# Fitting a nanobody to an Hpt domain

The target is a bacterial Hpt domain-containing protein: MAYDPGTLEAALSAAVGSDLALIAELRRAFMESAERQLDLLSRARCDANWTMAALKLKGLCASFGVNSVMDLADEALESAPGDPVILRRIRDAIALVEGETRD

The starting binder is a 120-residue nanobody: QLQLVESGGGLVQPGGSLRLSCAASGFTISSAIMAWVRQPHGKGLEYIATIIPDEDSKYYSDSVKGRFTISRDNAKNTLYLQMNSLKPEDTAMYYCARLVIGLGHGYMYKGQGTQVTVSS

Computed backbone of the complex, before any changes:
């Protein structure tokens, strides 16, 4: 059950054991926060707001061990604000994380 | 040298309030996933509240939702649990916890706990 390596659910299970309700709540917390930061990133109109949103997304992903999205947030820091390619890649990566726990 | 030190527990009547504190050292709580868990005597750990490092998003178990509030003061590196409308069922050892997740691994670090007793 908790042996699905490389997924958010597996990492959470390693941290909190077999408490399925807590794992589900923490996973939901990550997904809701990641979507909020992506929304802020997509709405950013200046360098300061873009950088802030990308750093917050990176920090969130680092805290939850979600390396795929964390690396893309790093790439966003080197991109021009509003870059549609990196925004799409981040959204796609977040969607993949959402799908990982559907089995 | 990571330390979590809980305080603020005690004896309180039903309907009363307590504020628990957790002083953290060896890491910065503003960048960590922090939680409060409790253990009633002779029972397992129960999740009650979680705060994550993004805009201090907060999540609560159904048993405490609306009555308890998790918060943190980043300048003091301190986590709080405001507990209102306390019930005898809330009697437990309360632990401050940090969830450490990374590189496909994770674990929970708890402090020593502070006892909360709700009794007439």
């Amino acid at each position: 059950m908790a042996y699905d390596p490389g997924t958010l659910e597996a990492a959470l299970s390693a941290a909190v054991g077999s408490d399925l309700a807590l794992i589900a709540e923490l996973r939901r917390a990550f997904m809701e926060s990641a979507e909020r930061q992506l929304d802020l990133l997509s709405r950013a109109r200046c360098d300061a707001n873009w950088t802030m949103a990308a750093l917050k997304l990176k920090g969130l992903c680092a805290s939850f061990g979600v390396n795929s999205v964390m690396d893309l947030a790093d790439e966003a820091l080197e991109s021009a604000p509003g870059d549609p390619v990196i925004l799409r890649r981040i959204r796609d990566a977040i969607a993949l994380v959402e799908g990982e726990t559907r089995d | 040298q990571l330390q979590l030190v809980e305080s603020g527990g005690g004896l309180v009547q039903p309907g009363g309030s307590l504020r628990l504190s957790c002083a953290a050292s060896g890491f910065t709580i503003s960048s960590a996933i922090m939680a409060w868990v409790r253990q009633p005597h002779g029972k397992g750990l129960e999740y009650i509240a979680t705060i994550i490092p993004d805009e201090d998003s907060k999540y609560y178990s159904d048993s405490v939702k609306g009555r308890f509030t998790i918060s943190r003061d980043n300048a003091k590196n301190t986590l709080y649990l405001q507990m209102n409308s306390l019930k005898p069922e809330d009697t437990a050892m309360y632990y401050c916890a940090r969830l450490v997740i990374g590189l496909g691994h994770g674990y929970m670090y708890k402090g020593q706990g502070t006892q909360v007793t709700v009794s007439s």

The site is largely helical, with hydrophobic target residues V16, L22, L26, A29 and F64 alongside polar E25, E32, S33, R36 and S63. Binder I33, I52 and I101 gather around target F64, while binder D54 forms a salt bridge with target R36. Numbering runs sequentially along each chain, following no antibody scheme.

All structures and outcomes here come from computational prediction, not measurement. Each variant is compared with the template, the best design so far.

## 1. S57T and I101F

Q: The S57T, I101F variant and the starting template bind about equally. True or false?

A: True, in the prediction. Binder F101 keeps target A11 and F64 and adds L12 and A15. However, T57 loses serine's hydrogen bond to target R36, and binder L99 leaves target V16. Gains and losses may cancel, and neither replacement is kept.

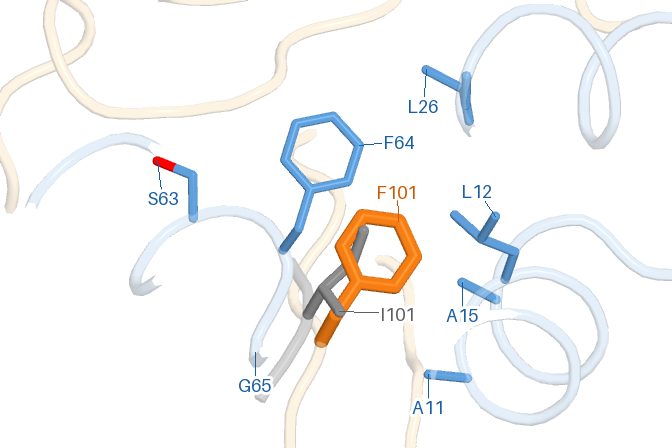
I101F beside target A11, L12, A15 and F64, with the old side chain gray, the new one orange and target residues blue. Each close-up shows one of several predicted models, with close polar atoms joined by dashes; some don't hold up in repeat predictions, and the text doesn't count them.

## 2. T50N

Q: Were the binder to carry T50N, how would it fare against the template?

A: Likely better, and this variant becomes the template. Threonine rests against target L26, whereas the more polar asparagine only grazes L22 and L26. Binder S31 loses its backbone hydrogen bond to target S63, and binder Y59 moves from target A29 to L22 and E25. These contacts do not readily explain the gain.

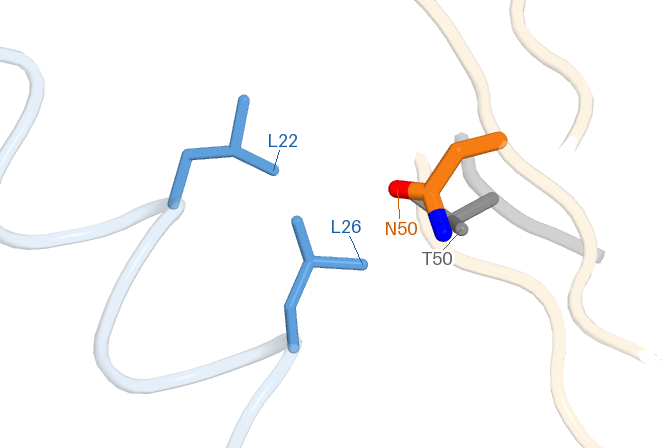
T50N beside target L22 and L26.

## 3. I33F and Y59T

Q: Does the I33F, Y59T variant bind less well than the template?

A: Yes, far less well by prediction, so it is dropped. In the template, binder I33 meets target S63 and F64, and binder Y59 meets target L22 and E25. The variant cannot be placed reliably. Crowding at 33 or the missing ring at 59 could be responsible.

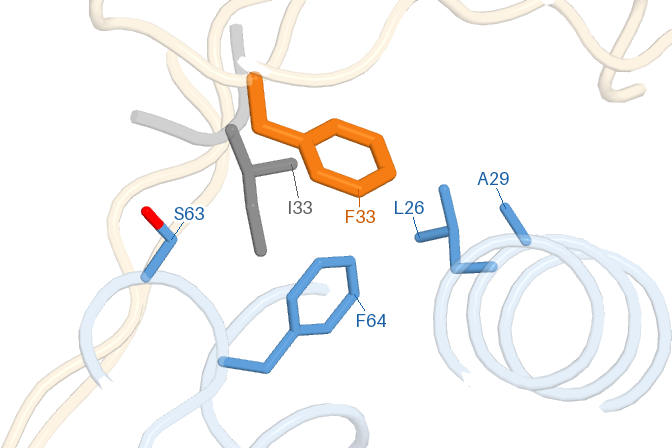
I33F with target L26, A29, S63 and F64.

## 4. A32T and D54W

Q: Do A32T and D54W cost us anything in binding?

A: Yes, predicted binding falls, and the template stands. Binder position 32 makes no lasting contact either way. Binder D54 hydrogen-bonds to target S33 and pairs with R36, while the bulky, neutral tryptophan lies against target G59 instead. Losing those polar links plausibly outweighs new contacts from binder E55 to target Q37 and binder I101 to target A15.

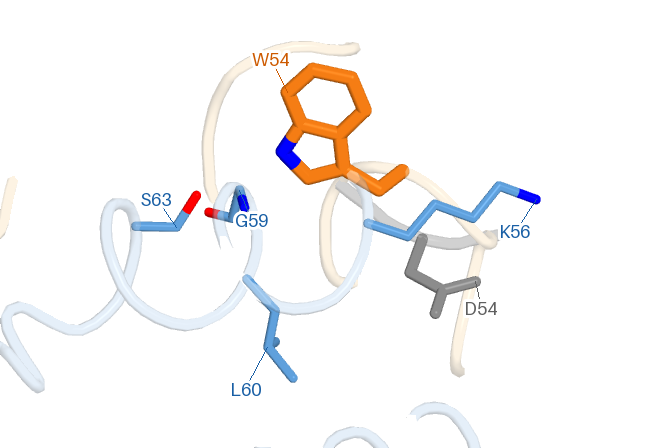
D54W near target K56, G59, L60 and S63, with the old binder laid onto the new pose.

## 5. I33L and Y59F

Q: What would you expect from I33L with Y59F?

A: Expect weaker binding, so neither is kept. Binder L33 holds target F64 but loses S63. Binder F59, lacking tyrosine's hydroxyl, trades target L22 and E25 for A29 and E32. Binder P53 also leaves target S63, and the D54 salt bridge disappears. Even conservative replacements can disturb contacts beyond their own.

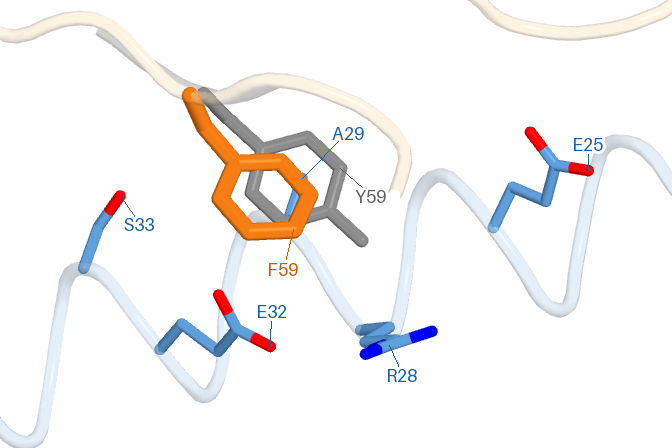
Y59F near target E25, A29 and E32, with the old binder laid onto the new pose.

## 6. S31L, A32S and N50T

Q: The S31L, A32S, N50T variant binds about as well as the template. True or false?

A: False; it is predicted to bind worse and is set aside. Binder L31 gains a backbone hydrogen bond to target S63, position 32 still has no stable partner, and T50 returns to target L26. Undoing the helpful T50N may contribute, though the three effects cannot be separated.

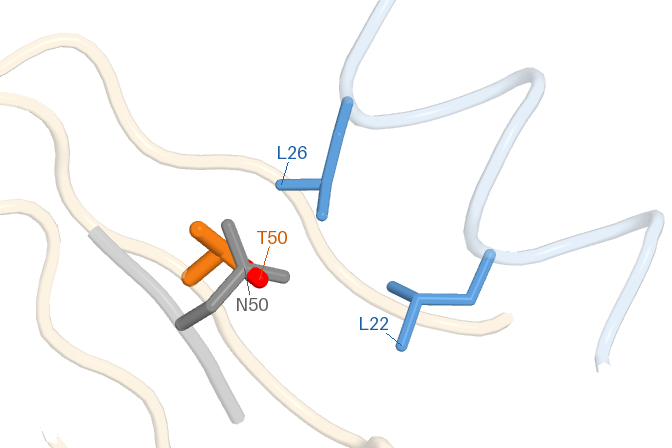
N50T beside target L22 and L26.

## 7. S31H and P53V

Q: Were the binder to carry S31H and P53V, how would it fare?

A: Likely far worse, so the template stays. Binder P53 sits against target S63, which binder S31 merely brushes. The variant yields no trustworthy arrangement. Proline may hold the CDR2 loop in shape, or histidine may fit poorly.

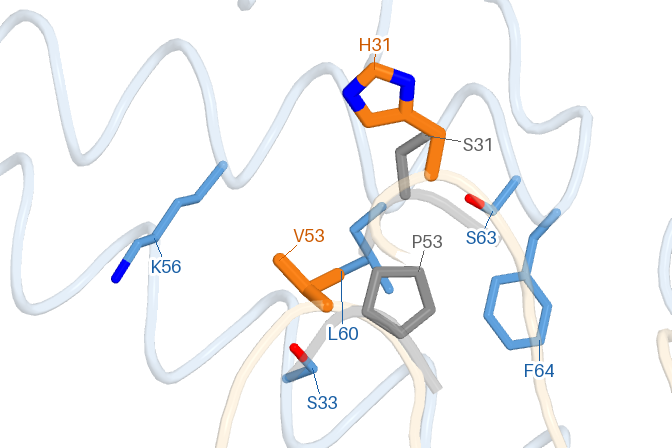
P53V and S31H with target S33, K56, L60, S63 and F64.

## 8. Y107K

Q: Does the Y107K variant bind less well than the template?

A: Yes, modelled binding is weaker, and tyrosine stays. Both the aromatic ring and the charged lysine only skim target A14 and A15. Binder Y47 and Y59 actually gain contacts, including a hydrogen bond from Y59 to target E32, so the contacts leave this loss unexplained.

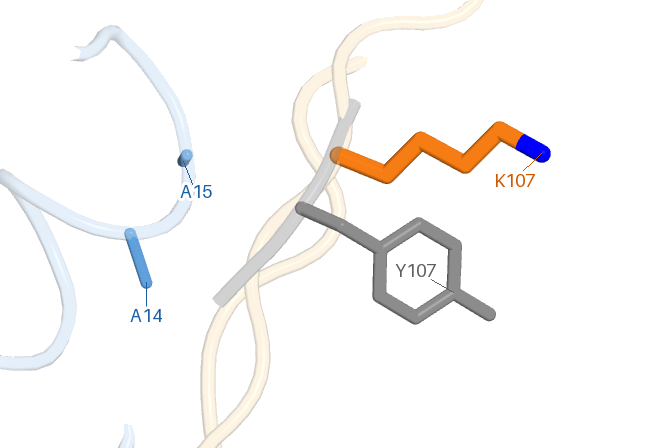
Y107K beside target A14 and A15.

## 9. S31L and S57Y

Q: Do S31L and S57Y cost us any binding?

A: No, predicted binding improves, and both enter the template. Binder position 31 still only brushes target S63. Where S57 scarcely reaches target R36, Y57 lies along the helix at target A29, E32 and S33. Binder D56 also gains a salt bridge to target R36. The broad ring seems the likelier contributor, although the replacements arrive together.

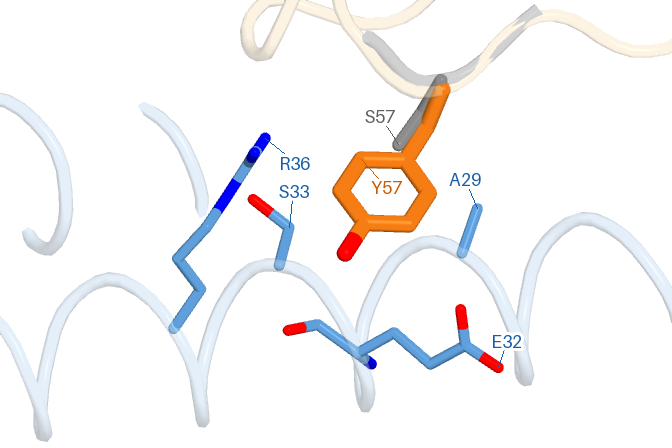
S57Y with target A29, E32, S33 and R36.

## 10. I52Y and Y59F

Q: What would you expect from I52Y with Y59F?

A: Expect much weaker binding; both are discarded. In the template, binder I52 nestles against target A29 and F64, and binder Y59 against target L22 and E25. No dependable complex emerges for the variant. Tyrosine may be too large at 52, but the lost hydroxyl at 59 could also matter.

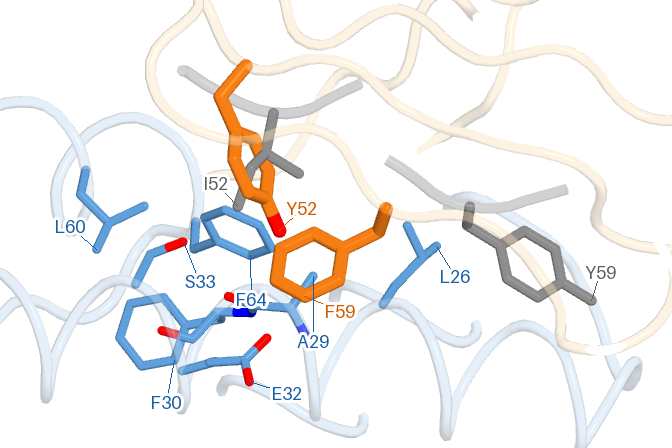
I52Y and Y59F with target L26, A29, E32 and F64.

## 11. Y57G

Q: The Y57G variant and the template bind about equally. True or false?

A: False; predicted binding is far worse, and Y57 stays. Glycine gives up the ring's contacts with target A29, E32 and S33, leaving a faint touch on R36. This single replacement supports the value of that packing, though glycine may also loosen the loop.

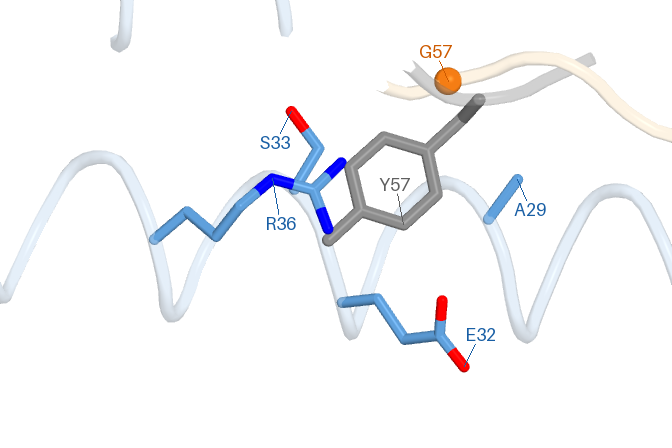
Y57G with target A29, E32, S33 and R36.

## 12. I33Q

Q: Were the binder to carry I33Q, how would it fare?

A: Likely far worse, so isoleucine remains. Glutamine keeps target F64 but loses S63. The binder shifts, and its D54 loses both the hydrogen bond to target S33 and the salt bridge to R36. A polar amide probably seats the binder poorly against this aromatic surface.

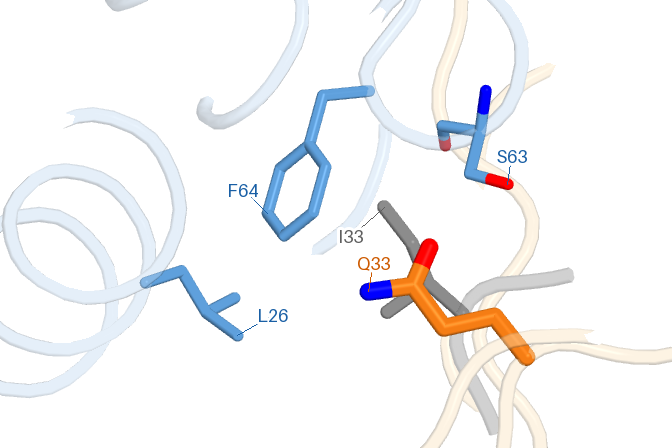
I33Q beside target L26, S63 and F64.

## 13. I33W

Q: Does the I33W variant bind less well than the template?

A: Yes, by prediction, and it is not kept. Tryptophan retains target S63 and F64, reaches L12, V16 and L26, and adds a backbone hydrogen bond to S63. Binder L31 and I52 gain contacts too, but binder P53 loses target S63 and binder L99 loses target V16. The large ring may win its contacts at its neighbours' expense.

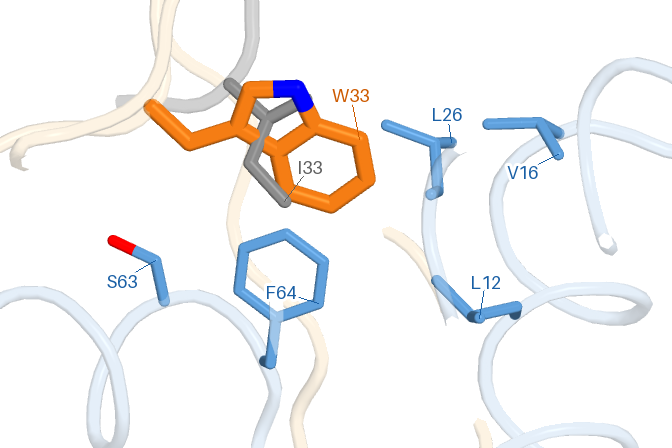
I33W among target L12, V16, L26, S63 and F64.

## 14. I52F

Q: Does I52F cost us anything in binding?

A: Yes, the predicted loss is large, and the template stands. Isoleucine fits against target A29 and F64, but with phenylalanine the binder finds no convincing placement. Both are hydrophobic, which suggests that size and shape matter here.

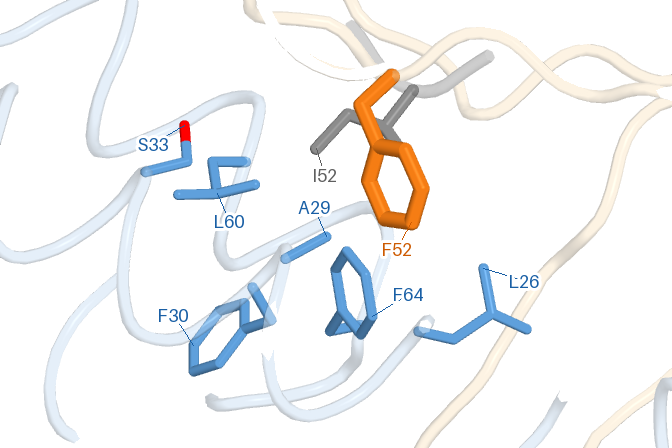
I52F among target L26, A29, F30, L60 and F64.

## 15. D54E, V100D and L103G

Q: What would you expect from D54E, V100D and L103G together?

A: Expect weaker binding; none carries forward. The longer E54 keeps the salt bridge to target R36 but loses the hydrogen bond to S33. Binder D100 brings a charge near target A15, where valine has no regular contact. Binder G103 gives up leucine's packing on target N67 and just grazes G65. Any of these could contribute.

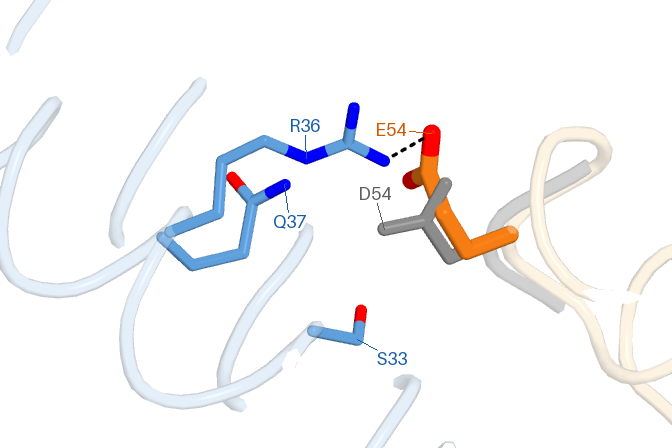
D54E beside target S33, R36 and Q37.

## 16. I52L and L103F

Q: The I52L, L103F variant binds about as well as the template. True or false?

A: False; computed binding is far worse, so the template stays. Binder L52 still meets target A29 and F64, while F103 has less contact with target N67 than leucine does. Binder D54 loses its packing on target S33, though binder L31 gains a backbone hydrogen bond to target S63. These modest changes hardly explain so large a drop.

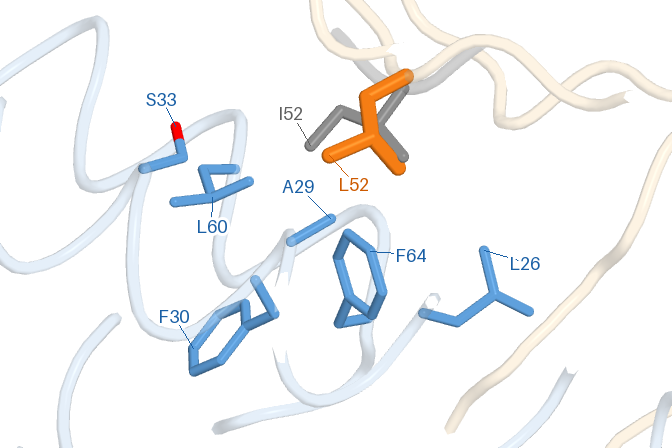
I52L among target L26, A29, S33 and F64.

## 17. N50T, Y57S and L103G

Q: Were the binder to carry N50T, Y57S and L103G, how would it fare?

A: Likely far worse, and all three are dropped. Binder T50 regains target L26, S57 swaps ring packing for hydrogen bonds to target S33 and R36, and G103 leaves target N67. Binder D56 also loses its salt bridge. As with Y57G, removing the ring plausibly accounts for part of the loss.

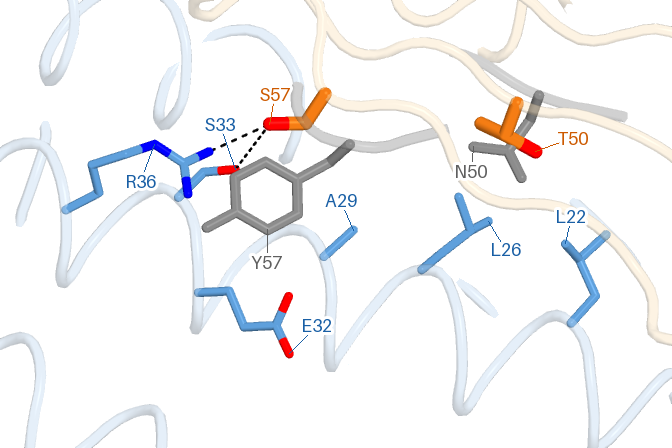
Y57S and N50T with target L22, L26, A29, E32, S33 and R36.

## 18. N50T, D56Q and Y59H

Q: Does the N50T, D56Q, Y59H variant bind less well than the template?

A: No, it is predicted to bind better and becomes the template. Binder T50 now settles on target L22, which asparagine only grazes. Neutral Q56 exchanges the salt bridge to target R36 for a hydrogen bond, while binder D54 still supplies a countercharge. The smaller H59 ring retains target L22 and E25. Binder I101 gains target A15 as binder L99 loses target V16. No single replacement can take the credit, but threonine's value at 50 may depend on its neighbours.

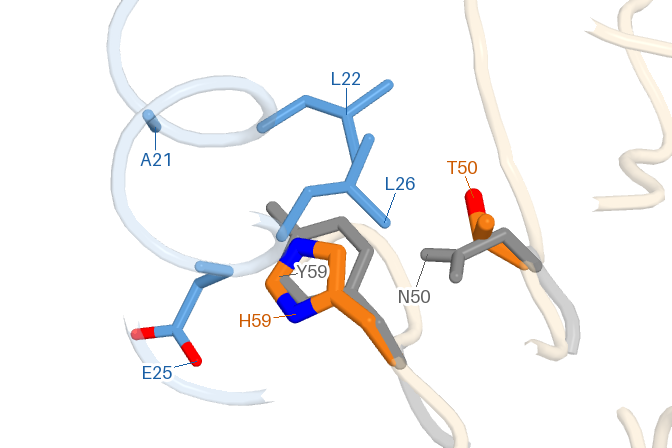
Y59H and N50T with target A21, L22, E25 and L26.

## 19. L31I and I52T

Q: Do L31I and I52T cost us any binding?

A: Yes, a great deal in the prediction, and neither is kept. Binder I31 gains a backbone hydrogen bond to target S63, but T52 loses target A29 and scarcely reaches F64. Binder D54 also parts from target S33 and R36. The smaller, polar threonine probably underfills the space that isoleucine occupies.

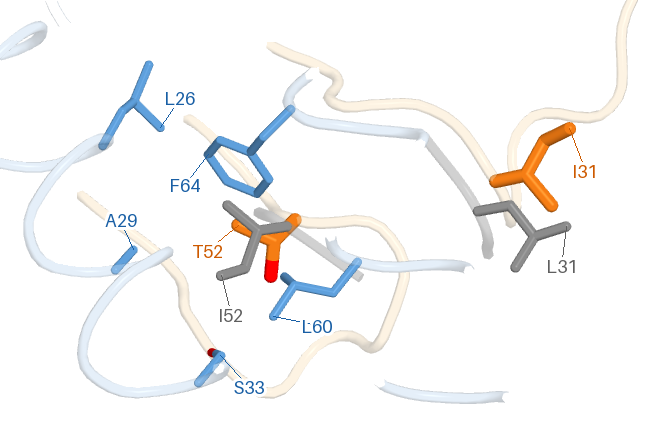
I52T and L31I with target L26, A29, S33, L60 and F64.

## The resulting design

Variant 18 is the best overall, carrying S31L, D56Q, S57Y and Y59H, with position 50 back at threonine. It is predicted to bind far better than the start, and its modelled interface is moderately confident.

Its sequence is: QLQLVESGGGLVQPGGSLRLSCAASGFTISLAIMAWVRQPHGKGLEYIATIIPDEQYKHYSDSVKGRFTISRDNAKNTLYLQMNSLKPEDTAMYYCARLVIGLGHGYMYKGQGTQVTVSS

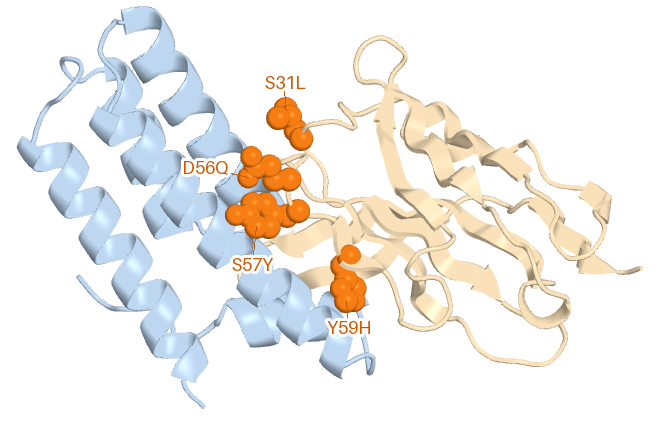
The whole final complex, with the target pale blue, the binder pale orange and side chains that differ from the start as orange spheres.

## What does this target want?

The predictions favor a compact hydrophobic centre around target F64, made by binder I33, I52 and I101, with P53 against target S63. Every variant that replaces I33 or I52 fares worse, whereas phenylalanine at 101 appears tolerated.

Beside this centre, they favor binder D54 linking target S33 and R36, and a tyrosine at 57 lying along target A29, E32 and S33. Binder T50, Q56 and H59 are favored as a set, offering a small side chain to target L22, a hydrogen bond to R36 and a polar ring to L22 and E25.

They argue against aromatic or polar replacements at binder 33 and 52, stripping the ring from 57, and disturbing the links made by D54. Extra contacts alone are a poor guide: the favored designs keep the snug isoleucine centre while adding packing along the neighbouring helix.